The starting design was a nanobody (VHH) directed at the growth inhibitor PemK from Actinomycetota. All structures and effects on binding described here were computed, not measured.

Target sequence: MRGEVFELRAPRGSRGHEQSGSRYVVVVQSDQLPLSTWLVAPTSTSARAASFRPEIQIGTTTTRVLAEQTAAVDPARLGGSVGFLSRDEIRRVDAALRIVLDL

Starting nanobody sequence: QVQLQESGGGVVGPGGSLRLACAFSGRLSDADVVAWFRQTPGEERDFVAAITMSDGKTSYGDFVEGRFTITRDNAKNTVNLQMNFLKPEDTADYYCAAFRTYPGRGSIVYWGQGTQVTVSS

Structure prediction before any mutation:
């Protein structure tokens, strides 16, 4: 669902743990699109701040949504759902996507 | 097709409690995630709580502040939201939603019709 947060599965043979930052994605596509790949924006706790990188909460962790790195992924690469963005967080992600796409 | 019906809304004083139920016409085990959202007139829906059906993990919106608890009841085929220490700010229409993700496809979302919660000051 749009605004849903998923764990991102580590690549095969990767450590994919705390040293590389948190590995989560936010679903940003419309819920009306029955796509075989999903549009997602990754997150990073270590990324530099920018107006197009809004902060969100995942549990007790503050992280940044990297709107400029929005990409299509195969849903099979996603791990478990860990929650949903708040309305205010979704608004900030939308604003970031508008900046990145010059809309 | 899955159909959802909310119940348990009503009017309560500040500090009061309500228990919302989301009843399913299909099997509850077919959903990946069940969630509650709330909406006031003129605003977008806001996330309240979710439960992941595979492992029972829960998540809550920041405004919940430990006051609400989402649970599932397989016997009654419901997902419930226990709401304690209610505030006037909690006044809204409350919707349940069920999410089913198919590998290689998008999510399918089923919405209920909502139940009104009013916390009068």
């Amino acid at each position: 669902m749009r605004g849903e947060v998923f764990e991102l599965r580590a690549p095969r043979g990767s450590r994919g743990h705390e040293q590389s930052g948190s590995r989560y994605v936010v679903v940003v596509q419309s819920d009306q699109l029955p796509l075989s790949t999903w549009l997602v924006a990754p997150t990073s706790t270590s990324a530099r701040a920018a107006s197009f990188r809004p902060e969100i909460q995942i549990g007790t962790t503050t992280t940044r949504v990297l709107a400029e790195q929005t990409a299509a992924v195969d849903p099979a690469r996603l791990g478990g759902s860990v929650g949903f963005l708040s309305r205010d967080e979704i608004r900030r992600v939308d604003a970031a996507l508008r900046i990145v796409l010059d809309l | 097709q899955v159909q959802l019906q909310e119940s348990g809304g009503g009017v309560v004083g500040p500090g009061g409690s309500l228990r919302l139920a989301c009843a399913f016409s299909g099997r509850l085990s077919d959903a990946d995630v069940v969630a509650w959202f709330r909406q006031t007139p003129g605003e977008e829906r806001d996330f309240v709580a979710a439960i992941t059906m595979s492992d029972g993990k829960t998540s809550y919106g920041d405004f919940v502040e430990g006051r609400f608890t989402i649970t599932r009841d397989n016997a009654k085929n419901t997902v419930n939201l226990q709401m304690n220490f209610l505030k006037p700010e909690d006044t809204a229409d409350y919707y349940c939603a069920a999410f089913r993700t198919y590998p290689g496809r998008g999510s399918i979302v089923y919405w209920g019709q909502g139940t009104q919660v009013t916390v009068s000051s």

Residues are numbered sequentially along each chain, not by an antibody scheme. The nanobody engaged the target with its framework as well as its loops. Its Val33, Phe37, Phe47, Ala50 and Phe99 gathered around target Phe84, while Phe37, Phe99, Val109 and Trp111 covered target Met1. Framework residues Glu43, Glu44 and Asp46 formed salt bridges with Arg87 and Arg91 on a target helix. In CDR3, Thr101 rested on target Trp38, and Arg105 and Gly106 made backbone hydrogen bonds to target Trp38 and Leu35, respectively. This design was the first baseline.

## Positions 33 and 104

Val33Thr/Gly104Asp was predicted to be tolerated, with no gain, and the baseline was kept. In CDR1, Thr33 gave up the valine's packing on target Phe84 and only grazed target Glu4. In CDR3, Asp104 stayed at the margin, near target Ser36. Binder Ser107 settled against target Trp38, which may have offset the lost packing.

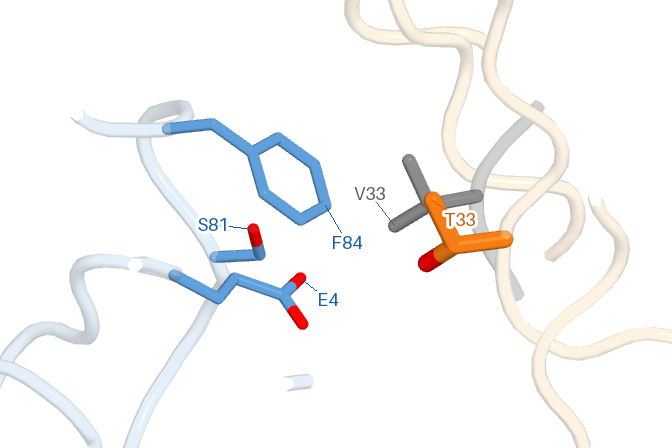
Val33Thr near target Glu4, Ser81 and Phe84, with the old side chain in gray, the new one in orange and target residues in blue. These views use one predicted model apiece and draw its polar contacts as dashes; a bond that most other predictions lack is treated as absent in the text.

## Positions 50 and 107

With Ala50Asp/Ser107Gly, the modelled interface deteriorated sharply, and no reliable binding position emerged. Ala50 in CDR2 had packed on target Phe84, where a carboxylate would probably be poorly accommodated. Ser107 in CDR3 had only brushed target Met1 and Trp38, though glycine could have loosened the loop. The two effects could not be separated.

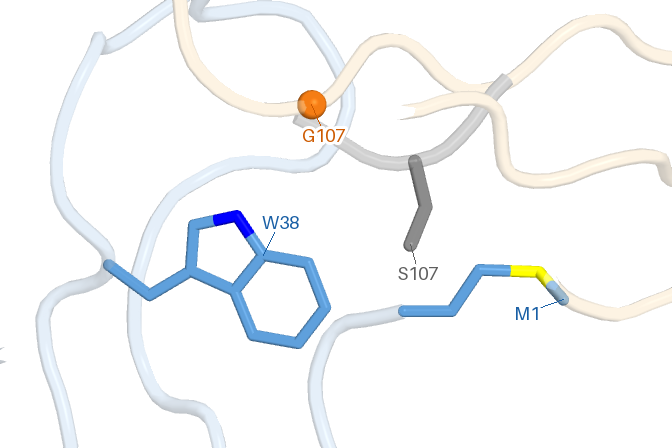
Ser107Gly beside target Met1 and Trp38.

## Positions 35 and 107

Ala35Thr/Ser107Asp was a far poorer predicted binder and could not be placed with confidence. Ala35 in CDR1 had lain at the edge of target Phe84. A branched residue may have crowded that spot, or Asp107 may have been unfavorable beside the nonpolar target Met1 and Trp38.

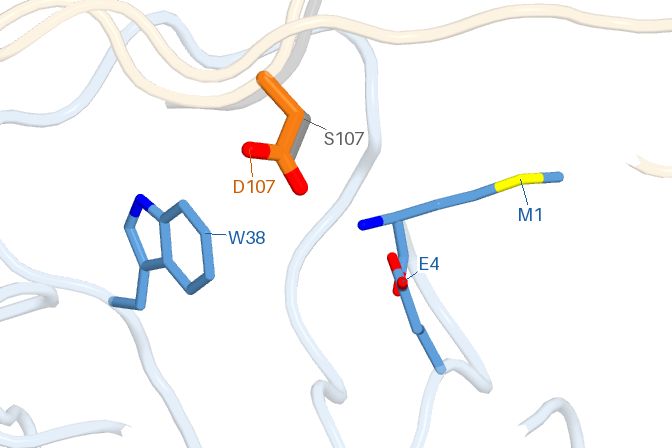
Ser107Asp, laid onto the baseline pose, near target Met1, Glu4 and Trp38.

## Position 52

Thr52Ser left predicted binding essentially unchanged and was not adopted. The CDR2 threonine had made only marginal contact with target Ser81, and serine kept no consistent contact, so little was at stake. Elsewhere, binder Ser59 hydrogen-bonded to the backbone of target Val82 and Ser107 packed on target Trp38, without net benefit.

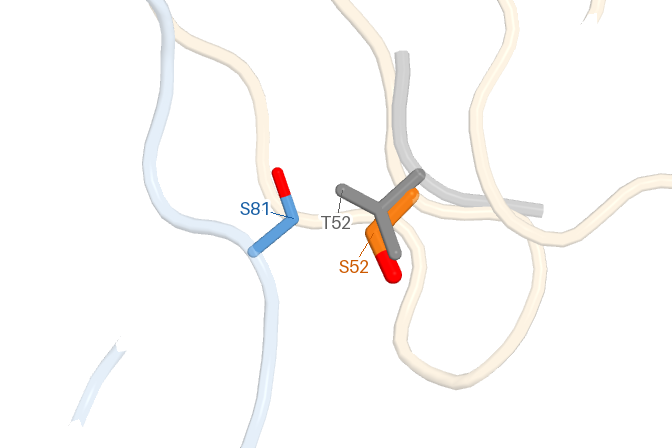
Thr52Ser beside target Ser81.

## Positions 59 and 107

Ser59Asn/Ser107Thr was predicted to be severely damaging, leaving the nanobody's placement uncertain. Ser59 in CDR2 had skimmed target Val82 and Gly83, and Ser107 was similarly peripheral. Such light contacts did not explain so large a loss.

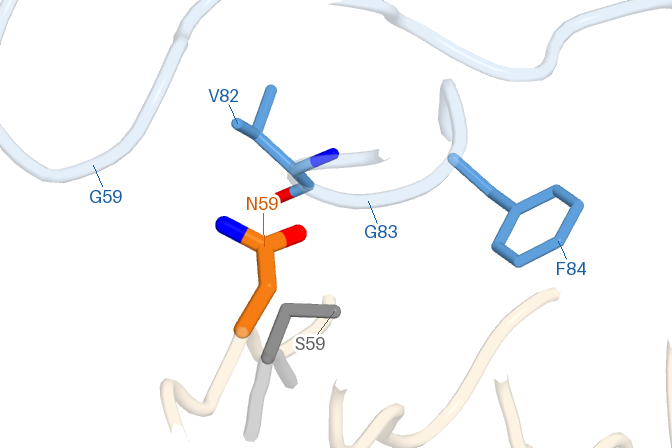
Ser59Asn near target Val82, Gly83 and Phe84.

## Position 101

Thr101Leu made no appreciable difference to the modelled interface, so threonine stayed. Leucine packed on target Trp38 as threonine had, and binder Ser107 also came to rest on that ring. Extra hydrophobic bulk at this CDR3 position apparently added little.

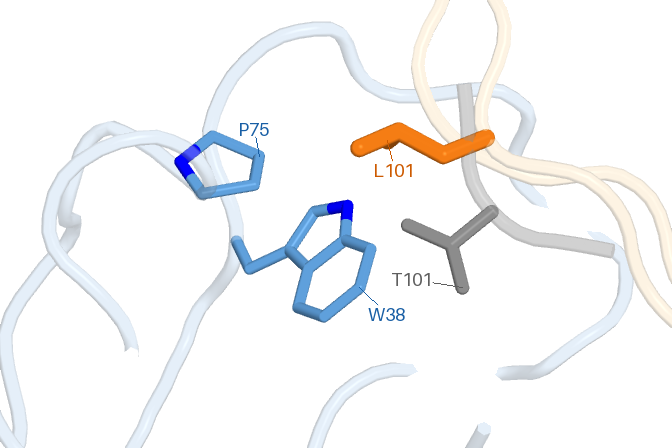
Thr101Leu near target Trp38 and Pro75.

## Position 107

Ser107Pro was predicted to be neutral, and the baseline stood. Proline turned serine's glancing contact with target Trp38 into packing but no longer reached target Met1. The loop evidently accepted a constrained backbone here without profiting from it.

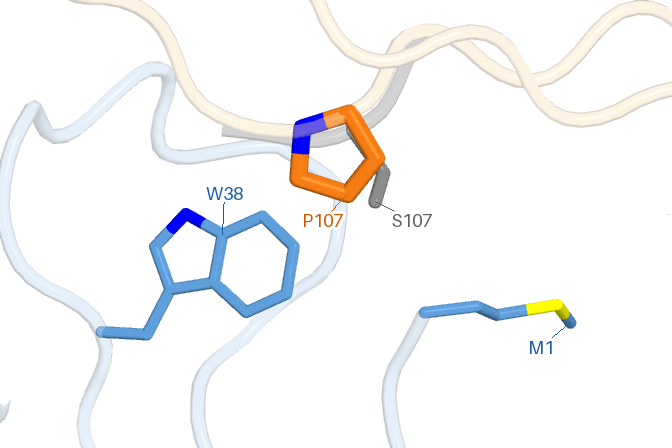
Ser107Pro beside target Met1 and Trp38.

## Positions 104 and 106

Gly104Asn/Gly106Leu was predicted to weaken binding, and its docking was unresolved. Gly104 had been only loosely associated with target Ser36 and Pro75, whereas Gly106 had paired its backbone with that of target Leu35. Because the earlier variant carrying Asp104 was tolerated, Leu106 was the likelier cause, perhaps by obstructing this close approach of the chains.

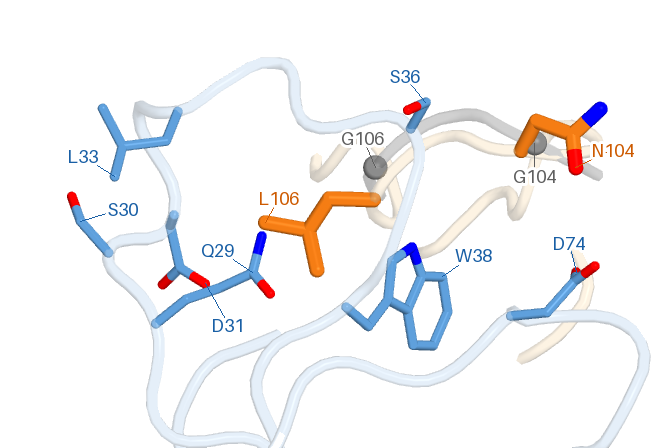
Gly104Asn/Gly106Leu near target Gln29, Asp31, Ser36 and Trp38.

## Position 107

With Ser107Tyr, the modelled interface improved greatly, and this variant became the baseline. Where serine had scarcely reached target Met1 and Trp38, tyrosine packed on both, extended to target Val27, Gln29 and Asp31, and hydrogen-bonded to Asp31. Binder Phe99 also gained packing on target Phe6. The site appeared to suit a large ring with a polar tip, able to cover nonpolar surface while satisfying a polar partner.

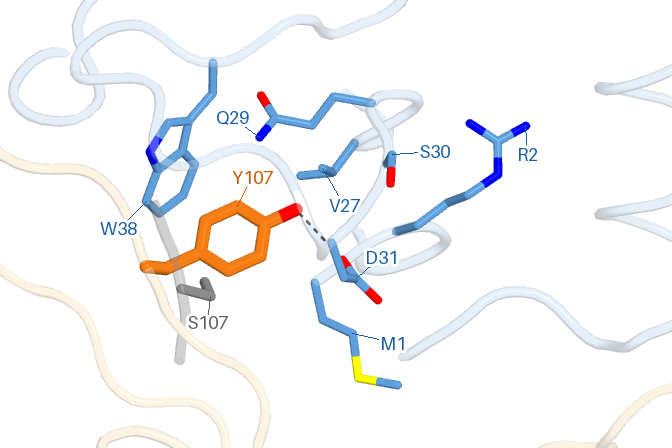
Ser107Tyr among target Met1, Val27, Gln29, Asp31 and Trp38.

## Positions 59 and 99

Ser59Thr/Phe99Glu was a much poorer predicted binder than the Tyr107 baseline, with no dependable model of the complex. Phe99 in CDR3 had lain against target Met1, Phe6 and Trp38. Glutamate removed the ring and would have put negative charge near target Glu4, a plausible source of repulsion. A contribution from Thr59, by target Val82 and Gly83, could not be excluded.

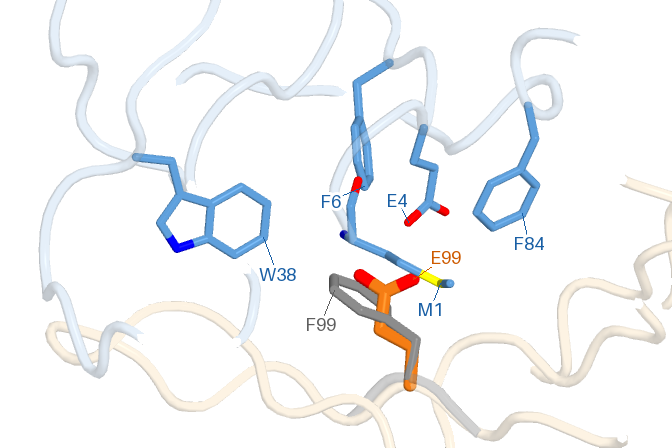
Phe99Glu, laid onto the baseline pose, near target Met1, Glu4, Phe6 and Trp38.

## Positions 59 and 106

Ser59Gly/Gly106Asp was predicted to weaken binding greatly, and no convincing arrangement was found. Ser59 had offered little contact to lose, but Gly106 had supplied the backbone hydrogen bond to target Leu35. As with leucine, a side chain at 106 may have disturbed that pairing, although neither substitution was tested alone.

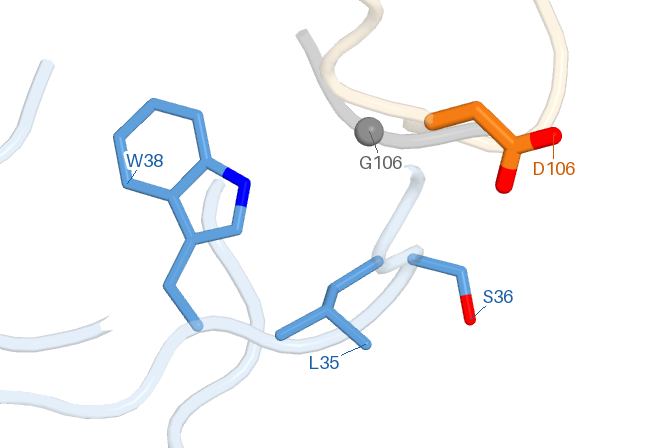
Gly106Asp near target Leu35, Ser36 and Trp38.

## Positions 59 and 101

The modelled interface deteriorated with Ser59Gln/Thr101Val. Glutamine reached further than serine, hydrogen-bonding to target Ser81 and the Gly83 backbone and packing on Phe84, while Val101 preserved the contact with target Trp38. Binder Lys57 also bonded to the target Ser81 backbone.

Elsewhere, however, binder Ala35 lost its packing on Phe84, and both the Glu44 backbone hydrogen bond and the Asp46 salt bridge to target Arg87 disappeared. Glu44 also came close to the like-charged target Asp94. These costs seemingly outweighed the gains around CDR2.

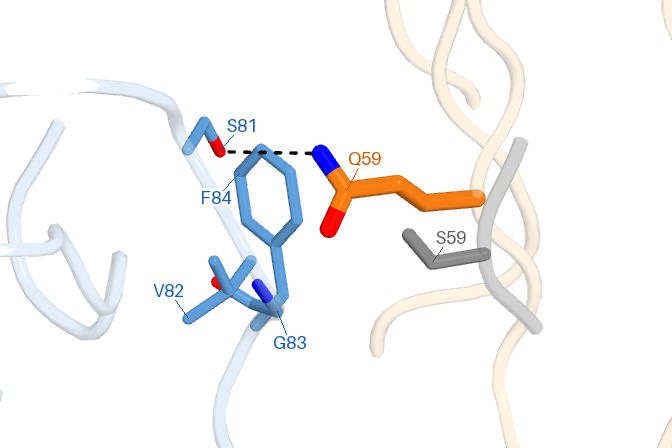
Ser59Gln beside target Ser81, Val82, Gly83 and Phe84.

## Position 107

Tyr107Phe was predicted to be highly damaging, and the nanobody no longer docked reliably. The mutation removed only the hydroxyl, which pointed to the hydrogen bond with target Asp31 as important. Since serine and proline had both allowed docking, the lost bond was probably not the whole explanation. A large ring without a polar tip may be a poor match for target Gln29 and Asp31.

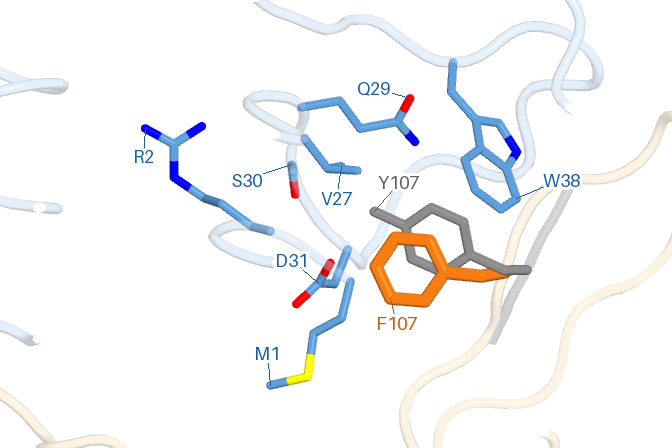
Tyr107Phe, laid onto the baseline pose, among target Met1, Val27, Gln29, Asp31 and Trp38.

## Position 50

Ala50Phe gave a far poorer predicted binder. Alanine had packed only on target Phe84, whereas the ring spread across target Ser81 to Phe84, and the nanobody shifted. Binder Phe99 moved from target Phe6 to Phe84, and Tyr107 formed hydrogen bonds to target Glu4 and the Met1 backbone. Binder Ala35 lost its packing on Phe84, and Gly106 its bond to target Leu35. The larger side chain probably acted as a wedge, gaining local contact at the expense of overall fit.

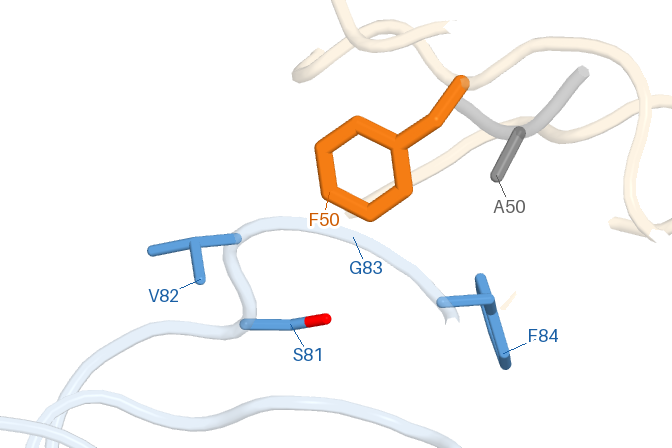
Ala50Phe against target Ser81, Val82, Gly83 and Phe84.

## Position 107

Predicted binding fell steeply with Tyr107Val, and the complex could not be modelled with confidence. Valine could neither span the surface from target Met1 to Asp31 nor supply tyrosine's hydrogen bond. Why it prevented reliable docking when the similarly small proline had not was unclear.

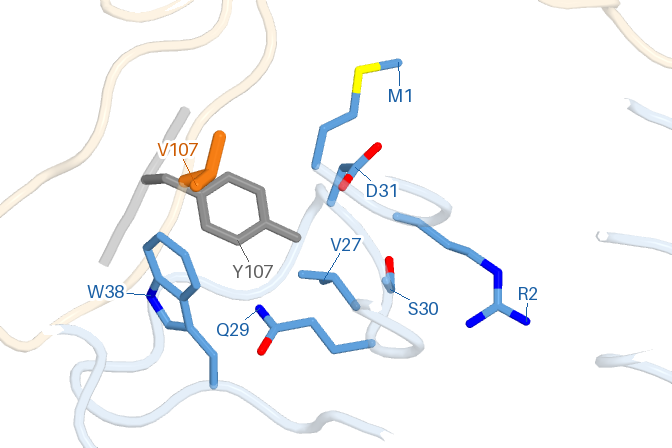
Tyr107Val, laid onto the baseline pose, among target Met1, Val27, Gln29, Asp31 and Trp38.

## Positions 52 and 99

Thr52Asn/Phe99Arg was predicted to be advantageous and became the baseline. Asn52 converted a marginal contact with target Ser81 into a hydrogen bond to its backbone. Arg99 gave up phenylalanine's contact with target Trp38 but still packed on Met1 and Phe6, and added packing and a salt bridge with Glu4. Its long aliphatic stem probably stood in for the ring while its charge complemented the target, consistent with the poor result of the Glu99 variant. Binder Asp46 lost its salt bridge to target Arg87. The benefit could not be assigned to either mutation alone.

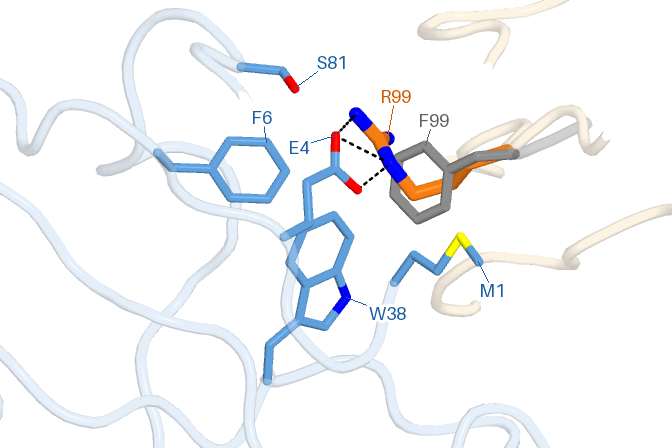
Phe99Arg near target Met1, Glu4, Phe6 and Trp38.

## Final design and target preferences

The best design carried Thr52Asn/Phe99Arg/Ser107Tyr. It was a far better predicted binder than the starting nanobody, and its interface was modelled with confidence.

Final sequence: QVQLQESGGGVVGPGGSLRLACAFSGRLSDADVVAWFRQTPGEERDFVAAINMSDGKTSYGDFVEGRFTITRDNAKNTVNLQMNFLKPEDTADYYCAARRTYPGRGYIVYWGQGTQVTVSS

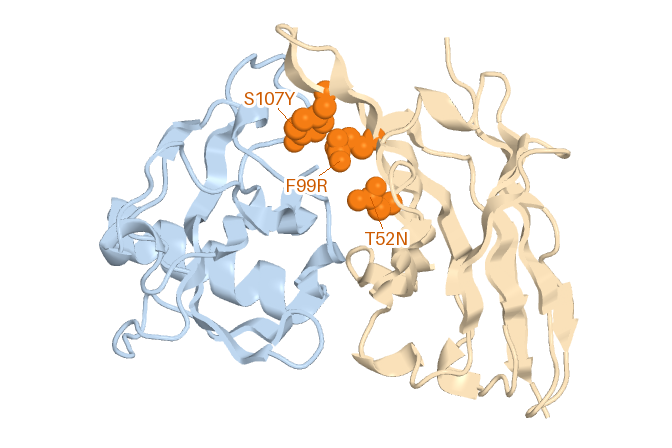
The final complex, with the target in pale blue, the binder in pale orange and the side chains that differ from the start as orange spheres.

The predictions favored tyrosine at binder position 107, covering target Met1 and Trp38 and hydrogen-bonding to Asp31. They also favored, as a pair, arginine at 99 facing target Glu4 and asparagine at 52 reaching the target Ser81 backbone. These sat on a retained nonpolar core: binder Val33, Ala35, Phe37, Phe47 and Ala50 around target Phe84, and Phe37, Val109 and Trp111 on target Met1. The acidic framework residues 43, 44 and 46 engaged the target helix bearing Arg87 and Arg91, and Gly106 paired with the target Leu35 backbone.

The predictions argued against a bulky residue at binder position 50 and against phenylalanine or valine at 107. Less certainly, because these came only in paired mutations, they disfavored acidic residues at 50, 99 or 107 and any replacement of Ala35, Ser59 or Gly106. New local contacts did not help when they came with losses across the rest of the interface.